# Designing a minibinder for a cystine transporter's ATP-binding component

Target, the ATP-binding component of an ABC superfamily cystine transporter: MISLNGINKYFQDNHVLKDISLQLPKGSVTALIGPSGSGKSTLLRCLNLLETPQSGSITLDQETLAFNGKPLRTRDIQRISRQTGMVFQNFSLFPHKTVLENITEGLLVVHKWSKGDAVARAETLLEKVGLLHKRDVMPATLSGGQQQRVAIARALAPSPKVLLCDEPTSALDPELSAEVVAVLKQLAEEGTTMLMATHDLRLAASVASHTIFLEAGEIIETGDSAQLFRHPQKARTAQYIATLTGGLSAVGQV

Starting minibinder: MYEELQDKILEKAEKLNAKQLKVFFGGPVKKETAKNALWYYIVQISDEEALKKLEKEVEKVRKIK

This is the structural model for those sequences.
Amino acid sequence: MISLNGINKYFQDNHVLKDISLQLPKGSVTALIGPSGSGKSTLLRCLNLLETPQSGSITLDQETLAFNGKPLRTRDIQRISRQTGMVFQNFSLFPHKTVLENITEGLLVVHKWSKGDAVARAETLLEKVGLLHKRDVMPATLSGGQQQRVAIARALAPSPKVLLCDEPTSALDPELSAEVVAVLKQLAEEGTTMLMATHDLRLAASVASHTIFLEAGEIIETGDSAQLFRHPQKARTAQYIATLTGGLSAVGQV
Amino acid sequence: MYEELQDKILEKAEKLNAKQLKVFFGGPVKKETAKNALWYYIVQISDEEALKKLEKEVEKVRKIK
Repeated sequence: MISLNGINKYFQDNHVLKDISLQLPKGSVTALIGPSGSGKSTLLRCLNLLETPQSGSITLDQETLAFNGKPLRTRDIQRISRQTGMVFQNFSLFPHKTVLENITEGLLVVHKWSKGDAVARAETLLEKVGLLHKRDVMPATLSGGQQQRVAIARALAPSPKVLLCDEPTSALDPELSAEVVAVLKQLAEEGTTMLMATHDLRLAASVASHTIFLEAGEIIETGDSAQLFRHPQKARTAQYIATLTGGLSAVGQV
Repeated sequence: MYEELQDKILEKAEKLNAKQLKVFFGGPVKKETAKNALWYYIVQISDEEALKKLEKEVEKVRKIK
């Protein structure tokens, strides 16, 4: 089970996440939607401990970490963050390392795998994302869509309990976005547990079975993605969807 | 301990400007996103030799004008 319980996050006097509780069903993809400034990226960063909440708890299967307002020990951060994979909006690949080396780095350095095992894992993942033939090139030679697929492979390499995606297609044009969406859909069909922050309702509808609408640090509505997009129960959810679709129902666009 | 070395590297990385972060990450990056990605990677490393190597890489980038 992967859950957040009573998470509160402040930046000085700014209460960015307000008593957030949620559960991520294992083997499913959850979309996190909401306007800019709603706290979506902060929520992702709390789950992998890039940000430390002031109160509440995080549970990853059998491991629970509670927050009491004090700084975390590095070992507690490592214990949780090593079980997550993170896909950043801007790829964040190391330019002085090949595609293969970017994927194997964490396996070798963080997880202490043998080189043979790390390379075999990385090649399997590159095959999955359609880039095995690019294993020995540098990231600068790749399109943005190719770089993001490499970043996805890198995040998957240690077999994380949850894959966290922060706006995975927002920096890409539609053609390159389609390549990344196809990989995310494949991962969803294979039962990858994923939490994905996105403004793209088509991406959310196509990849995620569950959706959470976050606004001003509060969960406004949660539910099955198809139901939430077609028949939102909260007026604020309906208004947000209408703003993004120009007043049209999301039904015809999924 | 590797924790002190992590903190030292993070402190140096915090001072990188957008141009230096672009060199380090090989492309246009938002400063905040690049710092988060680097922080996320560094905090997972407990191998002192690996951290010392990374510190050298960050220091090289810091000297680029």

The target site combines hydrophobic side chains (L50, I77, M86, F88, V109), charged ones (R45, R82, E105, K112) and a loop from Q89 to H96. The binder initially meets it mainly through helix 3. All structures and outcomes here are computed predictions, not laboratory measurements. Substitutions are always in the binder.

## Trial 1

Problem: Is F24I/K30L/T33S predicted to improve binding?

Solution: Yes, and all three carry forward. Loop residue L30 packs against target Q89, which lysine only grazed. In helix 3, S33 trades threonine's packing on target F88 for a hydrogen bond to target N90. In helix 2, I24 largely withdraws from target F94, which binder F25 now meets. Individual contributions are unresolved.

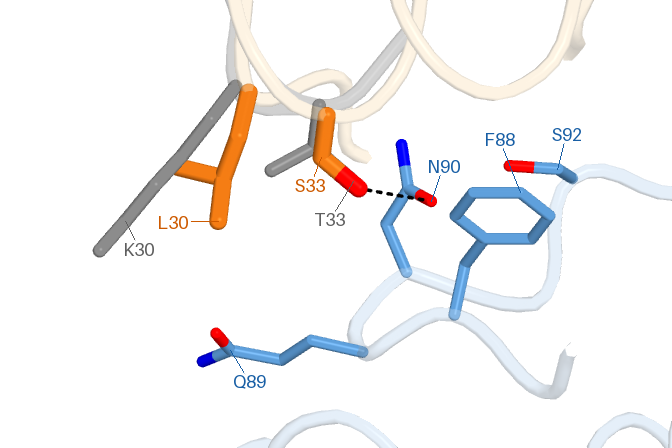
T33S and K30L near target F88, Q89 and N90, with old side chains gray, new ones orange and target residues blue. Dashes in these pictures mark polar contacts in a single prediction; the text follows the consensus of the predictions, so the two can differ.

## Trial 2

Problem: Relative to the best design so far, is V23A/A34M/N36D a tighter or looser predicted binder?

Solution: Tighter, so it is kept. In helix 3, D36 retains packing on target L50 and adds a salt bridge to R45, while M34 reaches target N90 more fully than alanine. Position 23 remains peripheral. Binder G26 also gains a backbone hydrogen bond with target L93. Charge pairing and closer loop contact may both help.

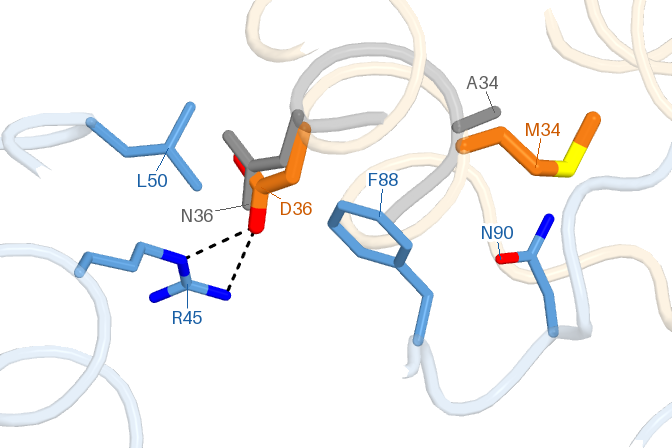
N36D and A34M with target R45, L50, F88 and N90.

## Trial 3

Problem: Is E3S/S33Q/A37Y predicted to be the better binder?

Solution: No, it is predicted far worse. Position 3 still touches target T74, and Q33 still bonds to target N90. Y37 extends from target F88 to S92, F94 and R154, but binder Y2 loses target Q78. Larger side chains on helix 3 may shift the binder despite adding contacts.

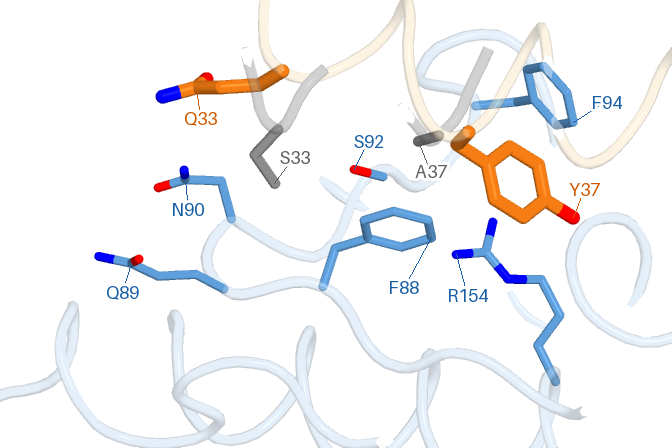
A37Y and S33Q with target F88, N90, S92, F94 and R154.

## Trial 4

Problem: Is L30S expected to weaken binding?

Solution: Yes, greatly. Leucine packs against target Q89 and N90, whereas serine only brushes N90. Binder P28 also loses target N90, and binder Y2 loses target Q78. This lone substitution suggests that leucine's nonpolar bulk helps seat the binder loop.

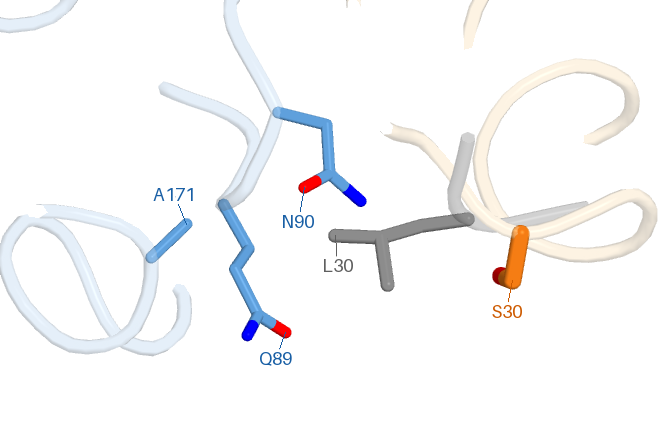
L30S with target Q89, N90 and A171.

## Trial 5

Problem: Does F25H/L30Q/Y40S improve predicted binding?

Solution: No, it makes it far worse. The substitutions remove hydrophobic groups that meet target F94, Q89 and F88, respectively, along with Y40's hydrogen bonds to target T84. The variant cannot be placed reliably, so its new contacts are unknown.

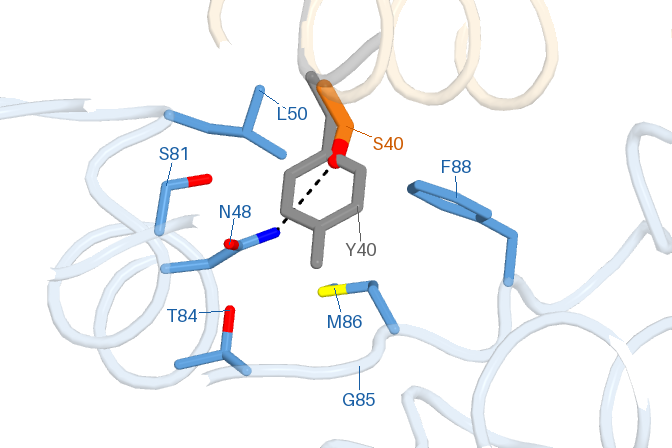
Y40S with target N48, T84, M86 and F88.

## Trial 6

Problem: Is M1I/Y40R modelled as tighter or looser than the best design so far?

Solution: Looser. Position 1 has no stable contact either way. In helix 3, R40 preserves packing on target M86 and F88 and bonding to T84, but binder Y2 and I45 lose hydrogen bonds to target Q78. A charge may fit poorly in this partly hydrophobic patch.

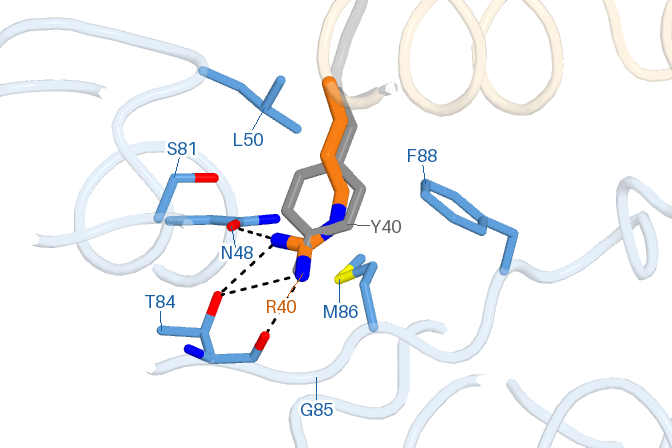
Y40R with target N48, T84, M86 and F88.

## Trial 7

Problem: Is S33T/M34L/V43Q the better predicted binder?

Solution: No, it is predicted worse. All three lie in helix 3. T33 touches target F88 but gives up serine's hydrogen bond to N90, and L34 loses methionine's packing on that same target residue. Q43 keeps valine's contacts with target I77 and Q78. The looser hold on N90 is a plausible cause.

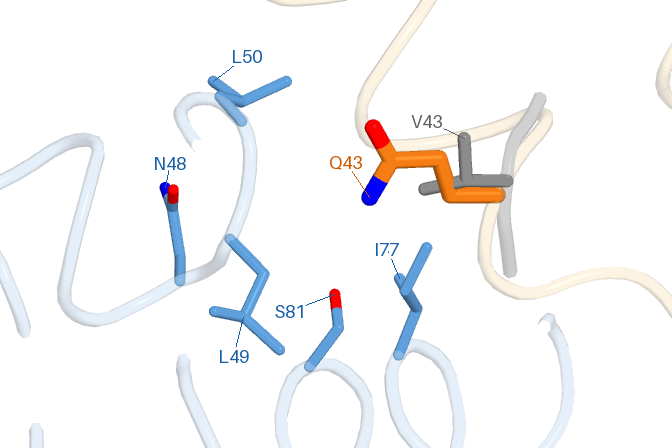
V43Q with target L50, I77 and S81.

## Trial 8

Problem: Does Y40F/D47E/A50I weaken predicted binding?

Solution: Yes, severely. F40 lacks the hydroxyl that bonds to target T84, E47 lengthens the loop side chain paired with target K112, and I50 adds bulk in helix 4 near target V109. No dependable binding arrangement emerges, so none can be singled out.

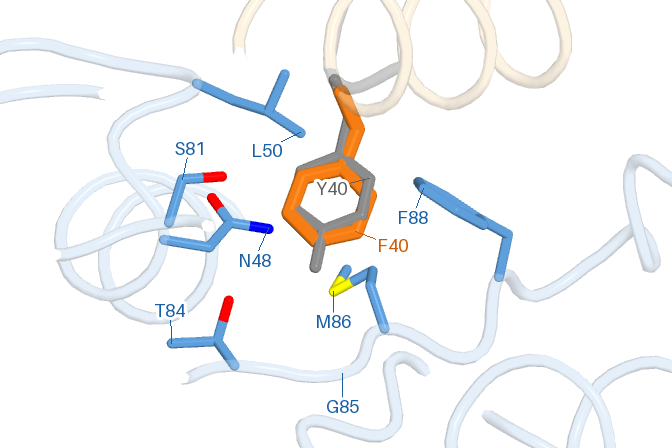
Y40F with target S81, T84, M86 and F88.

## Trial 9

Problem: Should A50Q improve binding, according to the prediction?

Solution: No, it makes binding worse. In helix 4, glutamine packs against target V109, which alanine only skims. That gain does not explain the decline, though a polar amide may be a poor neighbor for valine.

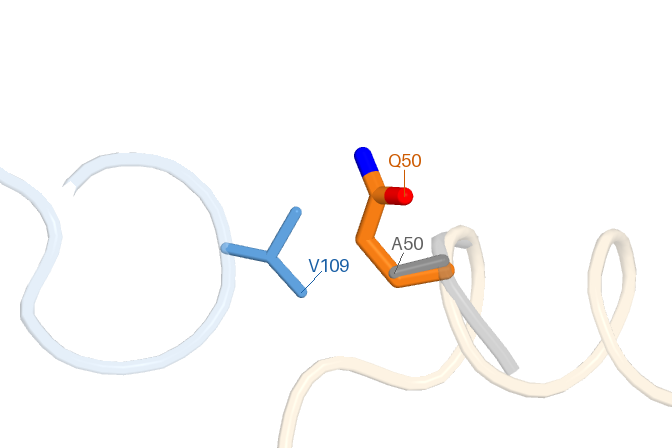
A50Q with target V109.

## Trial 10

Problem: Is W39F a tighter or looser predicted binder than the best design so far?

Solution: Tighter, and it carries forward. Tryptophan in helix 3 packs against target L50, while phenylalanine hardly reaches it. The contacts do not explain the gain; perhaps the smaller ring lets the helix settle more easily.

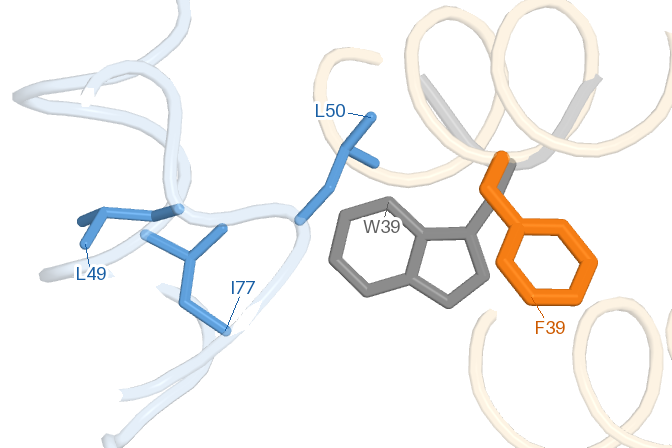
W39F with target L49, L50 and I77.

## Trial 11

Problem: Is F25Y/L30F/M34E predicted to be the better binder?

Solution: No, it is predicted far worse. Y25 keeps target S92 and F94 but loses L93, as does the backbone of binder G26. F30 loses leucine's contacts with target Q89 and N90, and E34 only grazes N90. The grip on the target loop appears to loosen throughout.

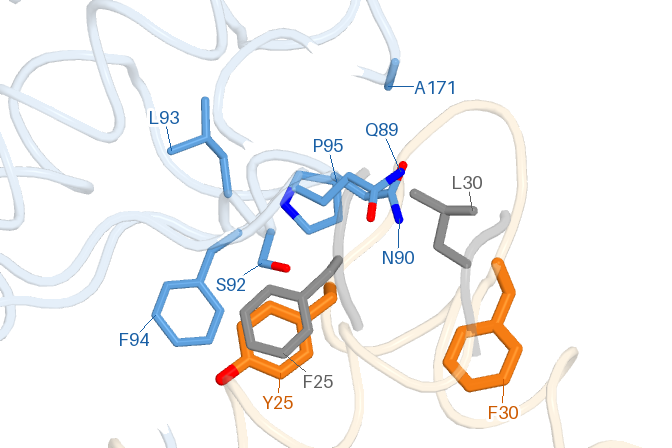
F25Y and L30F with target Q89, N90, L93 and F94.

## Trial 12

Problem: Is F25Q/D36G/Y40I expected to weaken binding?

Solution: No, binding looks unaffected, and the best design so far stays. Q25 trades aromatic packing for a backbone hydrogen bond to target S92. G36 loses the salt bridge to target R45 but also removes a negative charge near target D166. I40 packs on target L50, M86 and F88 without bonding to T84. New contacts from binder A37 to target S92 and F94 may compensate.

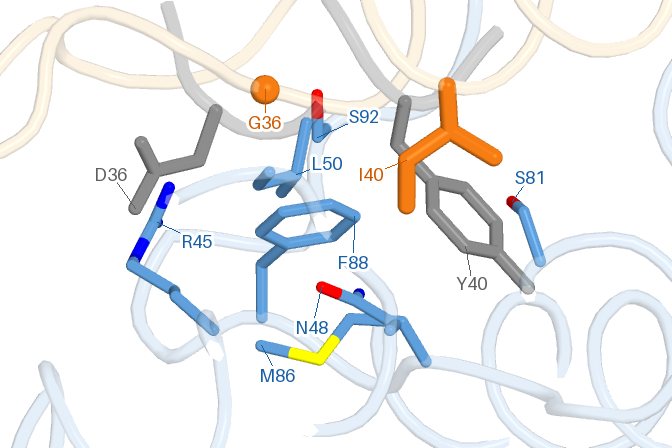
Y40I and D36G with target R45, L50, M86 and F88.

## Trial 13

Problem: Does V43I/E59D improve predicted binding?

Solution: Yes, and both are kept. Like valine, I43 packs on target I77 and bonds through its backbone to Q78. Binder Q44 adds another backbone bond to target Q78. Position 59, in helix 4, has no stable contact before or after. A snugger fit at 43 is plausible, but neither substitution is tested alone.

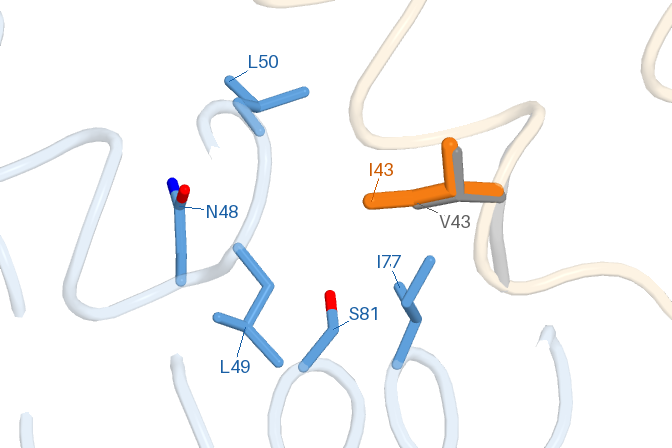
V43I with target L50, I77 and S81.

## Trial 14

Problem: Against the best design so far, is S33L/M34N/A37V predicted to bind more tightly or more loosely?

Solution: Much more loosely. L33 touches target Q89 but cannot make serine's hydrogen bonds to Q89 and N90. N34 exchanges packing on target N90 for a bond to S92, and V37 touches target S92 as well as F88. Binder L30 loses target Q89, suggesting that added bulk on helix 3 displaces the neighboring loop.

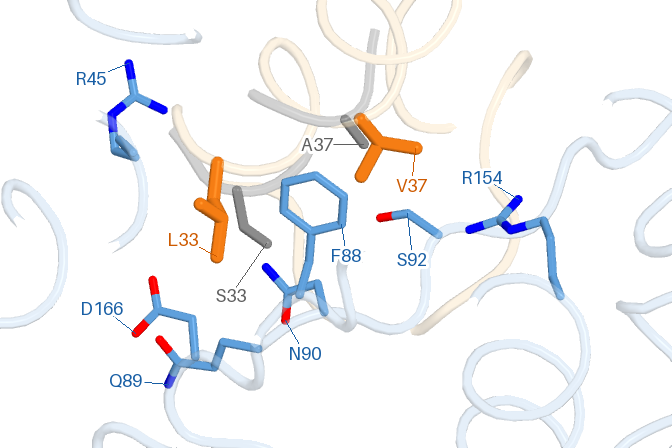
S33L and A37V with target F88, Q89, N90 and S92.

## Trial 15

Problem: Is Y2R/F25Y the better predicted binder?

Solution: No, it is predicted far worse. In helix 1, R2 loses tyrosine's packing on target T74 and its hydrogen bond to Q78. Y25 again loses target L93, and binder S33 loses its bonds to the target backbone. Either substitution could be responsible.

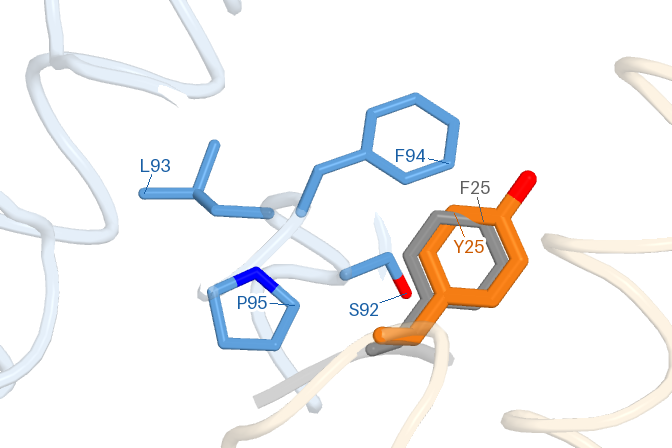
F25Y with target S92, L93 and F94.

## The final design

The best design overall comes from trial 13. It carries V23A/F24I/K30L/T33S/A34M/N36D/W39F/V43I/E59D and is predicted to bind far better than the start, with a confidently modelled interface.

Final sequence: MYEELQDKILEKAEKLNAKQLKAIFGGPVLKESMKDALFYYIIQISDEEALKKLEKEVDKVRKIK

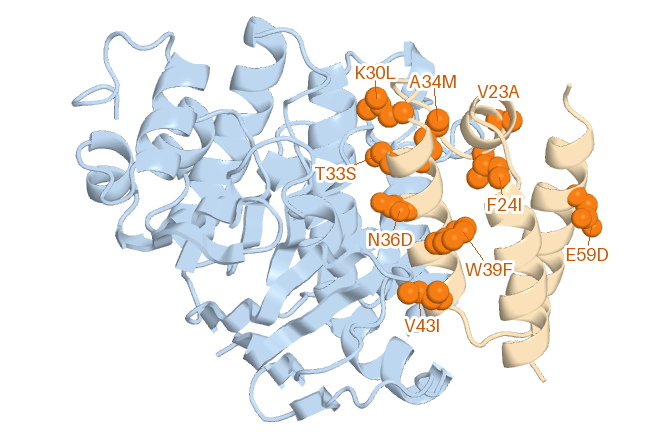
The final complex, with the target pale blue, the binder pale orange and side chains that differ from the start as orange spheres.

## What this target wants

Along the target's Q89 to F94 loop, the predictions favor binder leucine at 30, a small hydrogen-bonding serine at 33, methionine at 34 and phenylalanine at 25. Of these, only L30 is supported by a single substitution.

In helix 3, they favor D36 beside target R45, a small A37 over target F88, F39 rather than tryptophan, and I43 against target I77. Y40 combines packing on target M86 and F88 with bonding to T84, although a variant replacing F25, D36 and Y40 together is comparable.

The interface also retains binder Y2 against target T74 and Q78, binder Y41 bonded to target E105, and binder D47 paired with target K112.

The predictions disfavor serine at binder position 30 and glutamine at 50. Less certainly, because these come with other substitutions, they disfavor bulk at 33 or 37, tyrosine at 25, and arginine at 2 or 40. Extra contacts alone do not ensure better predicted binding.